A histidine on one helix of Cas2, the CRISPR-associated endonuclease from Stenotrophomonas, lay amid the site studied here, where two helices, a strand and neighbouring loops faced a nanobody. All structures and effects described below were computed, and none was measured.

Target sequence: MALFLVSYDIIEGNSYDAIIDELKRLGAVRTQRSTYFASVTTDSAPGFLQHLKKFVDPEDRLMVIKLTEKPAHTVGLKGTNAWLEEHFG

Starting nanobody: QVQLVESGGGVVQTGDSLMLSCTVSGHTSSIYWAGWFRQTPRKQREFVAAITDTGVITIYGNSVKGRFTVSRDNAKNMVYLRMNSLKPEDTAVYFCAVSRNPRASVRTRDDYDYWGQGTQVTVSS

Co-folded model of the target and the binder:
């Protein structure tokens, strides 16, 4: 298991329903409008990115970073603090 | 066309471990999800676990999380379900299934393209 930040930027006109549905199914928590924290089986950021690419269109932007320390943040969306305490506490 | 054959079922005691295997043959390169379901006579088919083609993502049903592990060996075209700490309520026919669709919901039977015949697991108290 490893921890990731996922950020996407969906091109105007394209749907983000598929990527949001997949992140929800994985139990990821939305911390900003287009940014999620996820805990998944792989410890490979490239591997996780390759999976998530199946859920966006080719021109959409997607970034995955493996978290090796607790992120510093200001105000996060509901669930952010609980998730960080659970995984970094 | 894809064929699935489950094996490893049997009668075991409460607390035992058992490993199920699913041999996947035919045109396997298009498969993305492999999943395990189970069926009892009185209930609808229940989702147990699923795994992606490279094993990057695994998903578990709430009733088995922490006790069961899904894995695969792509060199052998095998999918496995390791079942630990078995309980009488785990008694069921276990089916493996596969889907070509990366965006399958994975928890519902309708999203799977091919199914095995099932293997019986019976857990005695």
């Amino acid at each position: 298991m490893a921890l990731f930040l996922v950020s996407y930027d969906i091109i105007e006109g394209n749907s983000y329903d598929a990527i949001i549905d997949e992140l929800k199914r994985l139990g990821a928590v939305r911390t900003q409008r287009s940014t999620y924290f996820a805990s998944v089986t792989t410890d490979s950021a490239p591997g996780f990115l390759q999976h998530l690419k199946k859920f966006v269109d080719p021109e959409d932007r997607l970034m995955v970073i493996k978290l090796t320390e607790k992120p510093a943040h200001t105000v996060g969306l509901k669930g952010t603090n609980a998730w960080l305490e659970e995984h970094f506490g | 066309q894809v064929q699935l054959v489950e094996s490893g079922g049997g009668v075991v005691q409460t607390g035992d471990s058992l490993m199920l295997s699913c041999t996947v043959s035919g045109h396997t390169s298009s498969i993305y999800w492999a999943g395990w379901f189970r069926q009892t006579p009185r209930k609808q088919r229940e989702f147990v676990a699923a795994i992606t083609d490279t094993g990057v993502i695994t998903i578990y049903g709430n009733s088995v999380k922490g006790r069961f592990t899904v894995s695969r060996d792509n060199a052998k075209n095998m999918v496995y379900l390791r079942m630990n700490s078995l309980k009488p309520e785990d008694t069921a026919v276990y089916f493996c299934a596969v889907s070509r669709n990366p965006r399958a919901s994975v928890r519902t039977r309708d999203d799977y393209d091919y199914w095995g015949q099932g293997t019986q697991v019976t857990v005695s108290s």

Residues were numbered sequentially along each chain, without an antibody numbering scheme. The histidine, target His51, initially touched binder Tyr32 and Trp33 in CDR1 and Ile57 in CDR2, while CDR3 reached target Ala18, Arg25, Lys54 and Phe55. Every substitution was made in the binder and compared with the current lead, at first the starting nanobody.

## Trial 1: Ile57Val and Val106Ser

Once Ile57Val and Val106Ser were introduced, the binder was predicted to bind far more loosely. Ile57 had rested against target Leu26, Val40, Phe48 and His51, and Val106 in CDR3 against target Arg25. No reliable pose emerged. Both substitutions removed nonpolar surface, so either could have been responsible.

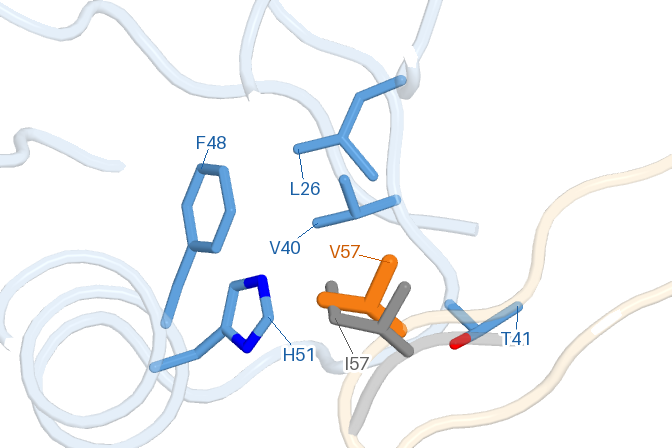
Ile57Val near target Leu26, Val40, Phe48 and His51, with the old side chain gray, the new one orange and target residues blue. Throughout, dashed lines are the polar contacts of just the one model drawn; the description keeps to bonds found in a majority of the models.

## Trial 2: Tyr32Arg and Pro102Gly

Upon substitution with Tyr32Arg and Pro102Gly, the complex was expected to form much less readily. Tyr32 had hydrogen-bonded to target His51, and both it and Pro102 in CDR3 had lain against target Lys54. The variant could not be placed confidently. Arginine may have been repelled by the lysine, or glycine may have loosened the loop.

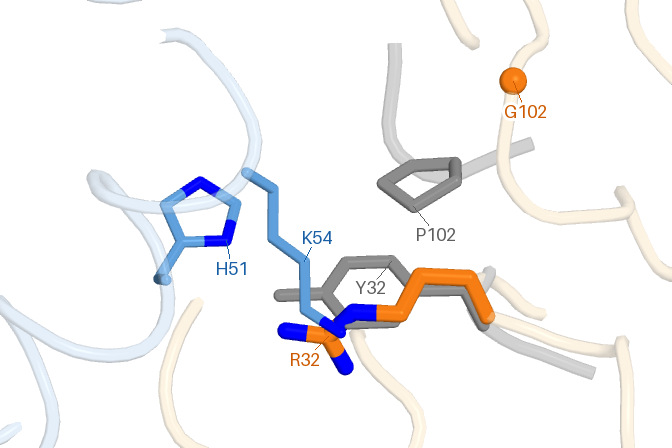
Tyr32Arg and Pro102Gly laid onto the earlier pose, beside target His51 and Lys54.

## Trial 3: Tyr32Phe and Val56Thr

As a result of Tyr32Phe and Val56Thr, much predicted affinity was lost. Val56 in CDR2 had shared a backbone hydrogen bond with target Thr42 and touched Thr42 and Gly47. Although both replacements roughly preserved shape, one removed a hydroxyl and the other added one, and no dependable pose remained to separate their effects.

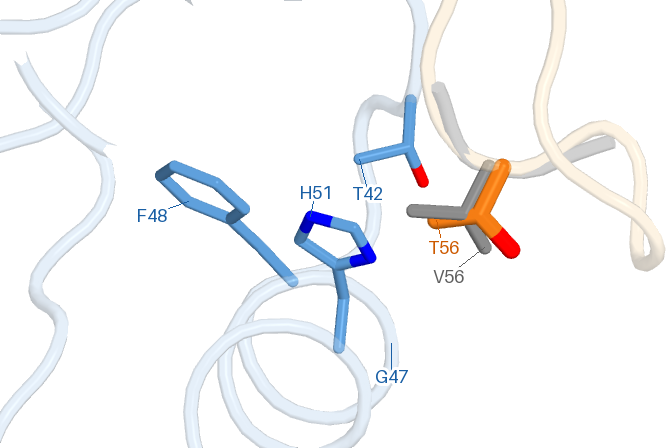
Val56Thr beside target Thr42, Gly47, Phe48 and His51.

## Trial 4: Val56Asp and Thr58Phe

With Val56Asp and Thr58Phe in place, modelled binding was far looser. Thr58 in CDR2 had hydrogen-bonded to target Thr41 through both backbone and side chain. The new binding mode was unresolved, but phenylalanine lacked the hydroxyl, and aspartate put a charge where valine had lain against the target. Either may have been costly.

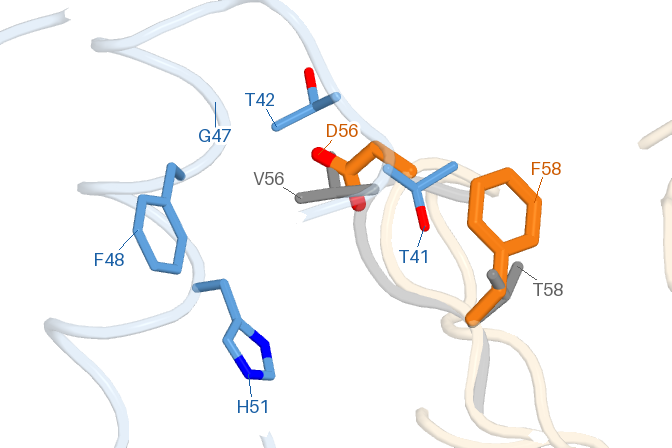
Val56Asp and Thr58Phe laid onto the earlier pose, near target Thr41, Thr42 and Gly47.

## Trial 5: Val106Ile

Upon Val106Ile, the complex was predicted to form more readily. Isoleucine lay against target Arg25 as valine had, and its extra carbon plausibly covered more of the arginine's aliphatic stem. This variant became the current lead.

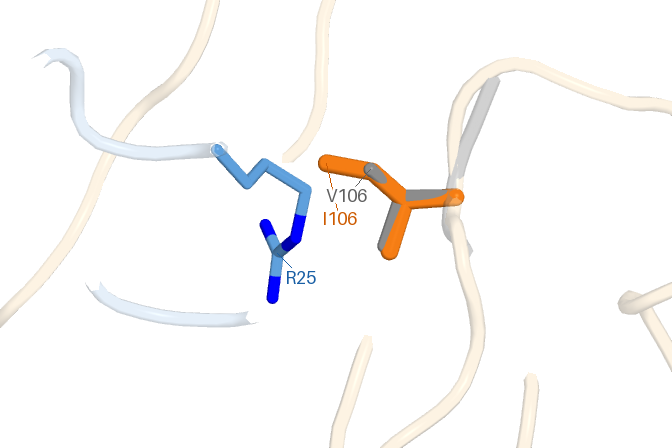
Val106Ile beside target Arg25.

## Trial 6: Thr52Asn

As a result of Thr52Asn, computed affinity fell. This CDR2 position only grazed target His51 with either side chain. Elsewhere, however, Val56 lost its backbone bond to target Thr42, and Ile57 its contact with target Val40. Threonine may therefore have supported the shape of the loop, and it was retained.

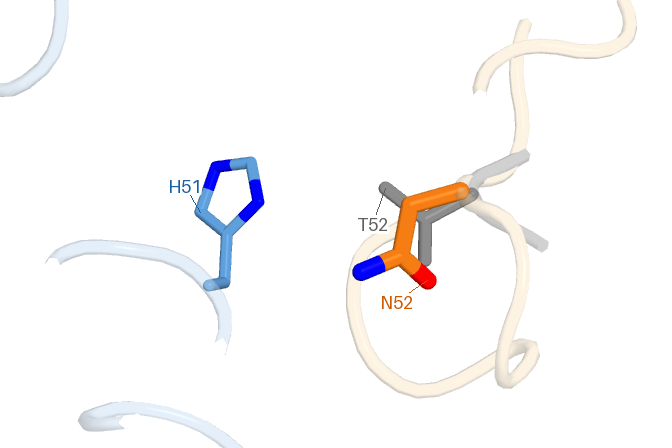
Thr52Asn beside target His51.

## Trial 7: Trp33Gln

Once Trp33Gln was introduced, the binder was expected to hold the target far more loosely. The tryptophan had contacted both target Arg25 and His51, whereas the variant had no credible pose. A flexible amide was probably a poor replacement for the broad indole surface.

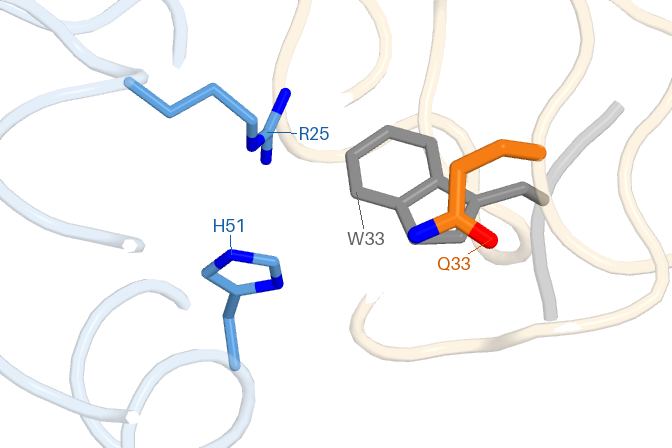
Trp33Gln beside target Arg25 and His51.

## Trial 8: Arg103Glu

Upon Arg103Glu, the modelled complex formed much less readily. Arg103 in CDR3 had lain along target Ala18 and Phe55 and hydrogen-bonded to the backbone of target Lys54. Glutamate, shorter and oppositely charged, could not donate such a bond, which may explain why no convincing pose was found.

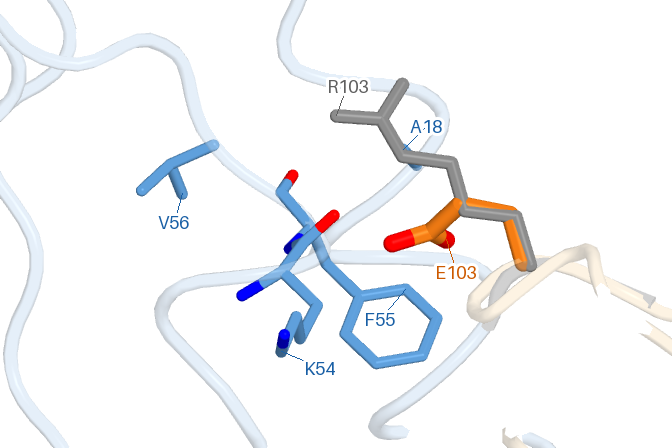
Arg103Glu laid onto the earlier pose, near target Ala18, Lys54 and Phe55.

## Trial 9: Tyr32Phe

As a result of Tyr32Phe alone, predicted affinity dropped sharply. The pose became uncertain even though the ring that had contacted target His51 and Lys54 remained. Only the hydroxyl was missing, suggesting that its hydrogen bond to His51 was important. This loss could also have sufficed to explain trial 3.

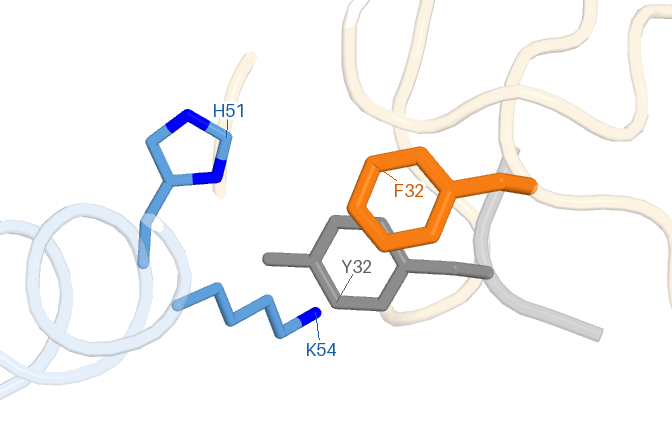
Tyr32Phe beside target His51 and Lys54.

## Trial 10: Pro102Phe and Ile106Asp

With Pro102Phe and Ile106Asp in place, predicted binding was much looser. The contacts of Pro102 with target Lys54 and Ile106 with target Arg25 gave way to an undefined pose. Aspartate might have paired with the arginine, but any benefit was presumably outweighed by lost nonpolar contact, a bulky ring in place of proline, or both.

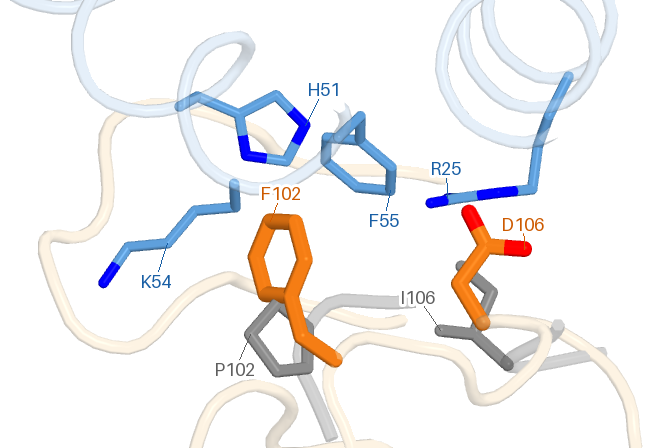
Pro102Phe and Ile106Asp laid onto the earlier pose, near target Arg25, His51, Lys54 and Phe55.

## Trial 11: Arg103Ile

Upon Arg103Ile, the complex was expected to form far less readily. Isoleucine offered nonpolar surface for target Ala18 and Phe55, yet gave no trustworthy pose. Like glutamate, it lacked arginine's reach, positive charge and ability to bond with the backbone of target Lys54, so nonpolar character alone seemed insufficient.

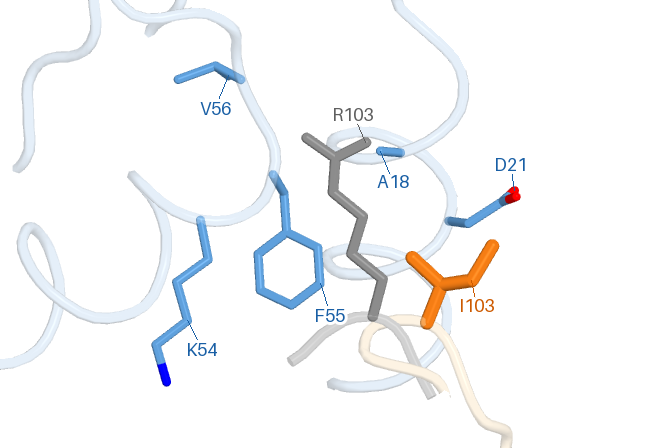
Arg103Ile near target Ala18, Asp21, Lys54 and Phe55.

## Trial 12: Gly55Ala and Ala104Ser

As a result of Gly55Ala and Ala104Ser, predicted affinity was gained. Position 55 in CDR2 went from no stable contact to brushing target Thr41. Position 104 in CDR3, formerly just touching target Arg25, now hydrogen-bonded to it through the binder's backbone. Meanwhile, Trp33 lost contact with target His51, and Ile106 eased away from Arg25. The new bond may have outweighed these losses, although neither substitution was tested alone. Both were carried into the current lead.

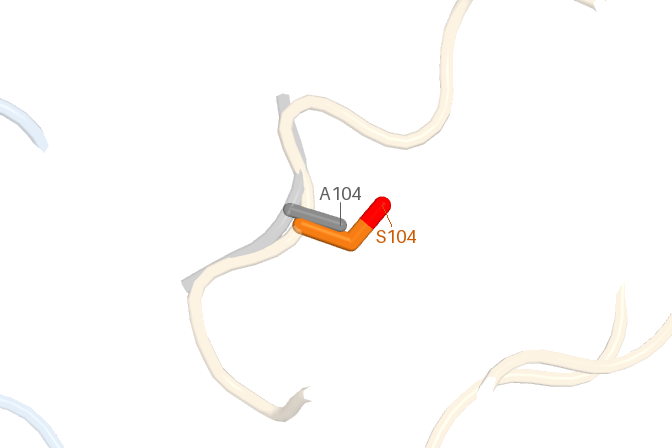
Ala104Ser, with no target residue close enough to be drawn.

## Trial 13: Thr58Tyr

Once Thr58Tyr was introduced, the modelled binder bound more loosely. Tyrosine kept the backbone bond to target Thr41 but exchanged the side-chain bond for packing. Trp33 regained target His51, and Val56 gained a backbone bond to Thr41. However, Ile57 left target Leu26, and both the Ile59 contact and the Ser104 bond with target Arg25 disappeared. The larger ring apparently shifted the binder, and threonine was kept.

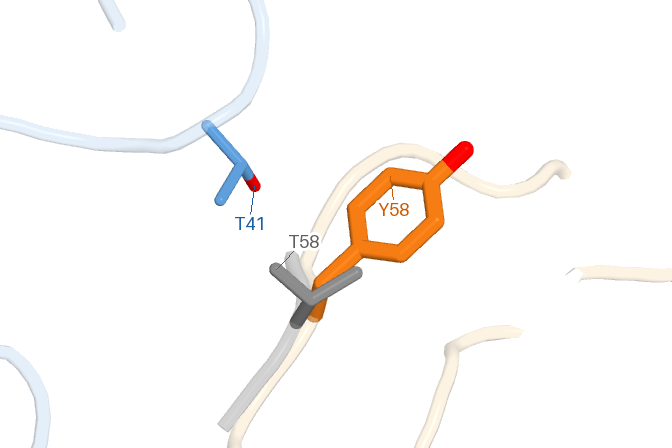
Thr58Tyr beside target Thr41.

## Trial 14: Ile106Glu

Upon Ile106Glu, the computed complex formed far less readily. Although Ile106 only skimmed target Arg25 in the current lead, glutamate left no reliable pose. That light contact did not explain so large an effect, but a nearby opposite charge evidently did not guarantee a useful salt bridge.

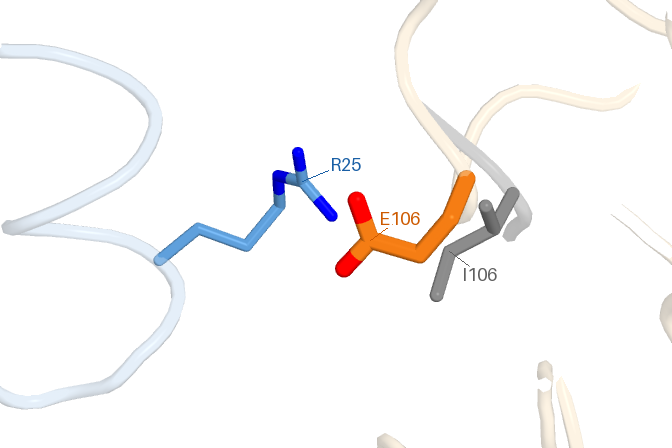
Ile106Glu beside target Arg25.

## Trial 15: Trp33Phe and Ile106Met

As a result of Trp33Phe and Ile106Met, much of the expected affinity was lost. Trp33 had leaned on target Arg25, with Ile106 at its fringe, and the variant could not be positioned with confidence. Both replacements were nonpolar, so the smaller ring or the more flexible chain may have fitted poorly.

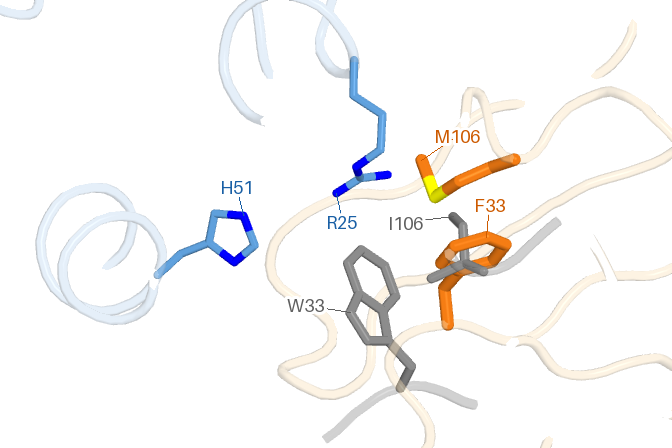
Trp33Phe and Ile106Met beside target Arg25 and His51.

## Trial 16: Val56Ala and Ser99Thr

With Val56Ala and Ser99Thr in place, the binder was predicted to bind more tightly. Ala56 kept the backbone bond and packing with target Thr42 but no longer reached Gly47, and Trp33 recovered its contact with target His51. Position 99 in CDR3 made no lasting target contact before or after. Either substitution may have helped the loops settle, and the pair entered the current lead.

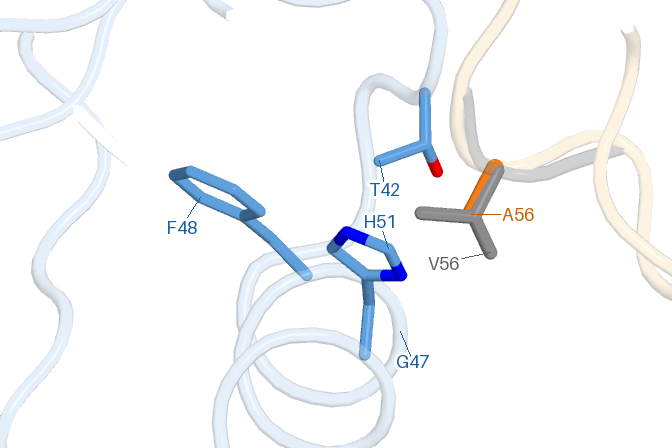
Val56Ala beside target Thr42, Gly47, Phe48 and His51.

## Trial 17: Ile57Lys and Ile59Leu

Upon substitution with Ile57Lys and Ile59Leu, the complex was predicted to form much less readily. Ile57 had occupied the patch formed by target Leu26, Val40, Phe48 and His51, while Ile59 in CDR2 had contacted target Arg25. No dependable pose remained. A charge in that largely nonpolar patch was the likelier cause, although the leucine could not be excluded.

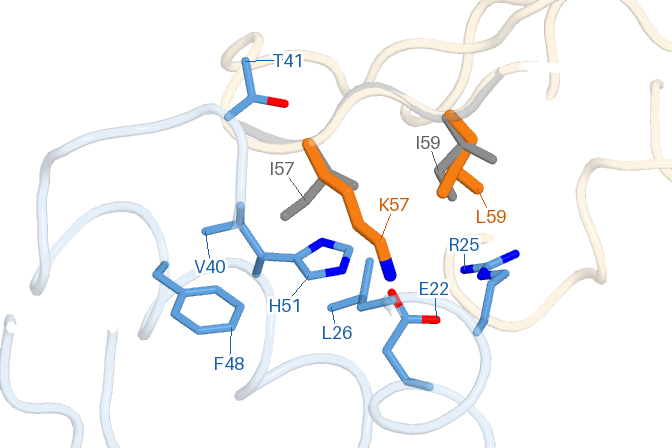
Ile57Lys and Ile59Leu laid onto the earlier pose, near target Arg25, Leu26, Val40, Phe48 and His51.

## The final design and the target's preferences

The best design came from trial 16 and carried Gly55Ala, Val56Ala, Ser99Thr, Ala104Ser and Val106Ile. It was predicted to bind far better than the starting nanobody, with moderate confidence in the modelled interface.

Final nanobody: QVQLVESGGGVVQTGDSLMLSCTVSGHTSSIYWAGWFRQTPRKQREFVAAITDTAAITIYGNSVKGRFTVSRDNAKNMVYLRMNSLKPEDTAVYFCAVTRNPRSSIRTRDDYDYWGQGTQVTVSS

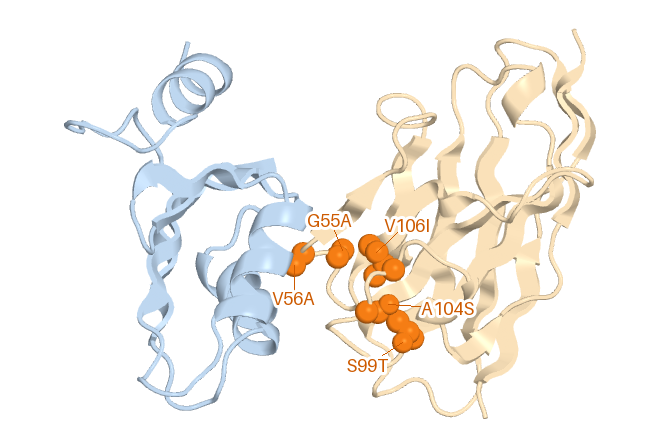
The final complex, with the target pale blue, the binder pale orange and side chains differing from the start as orange spheres.

The predictions favored a hydroxyl-bearing ring at binder position 32 for target His51, tryptophan at 33 spanning His51 and Arg25, and arginine at 103 reaching Ala18, Phe55 and the Lys54 backbone. In CDR2, they favored threonine at 52, apparently as loop support, and at 58 for hydrogen bonding to target Thr41, while alanine at 56 sufficed for the backbone bond to Thr42. In the final model, target Arg25 lay against binder Ile59 and Ile106 and bonded to the backbone of Ser104. Binder Ile57, on the nonpolar patch, and Pro102, against target Lys54, also appeared worth keeping, although they were changed only in pairs.

The predictions argued against removing the hydroxyl at binder position 32, shrinking the side chains at 33 or 103, placing a bulky ring at 58, and offering target Arg25 an acidic residue at 106 in place of a branched, nonpolar one.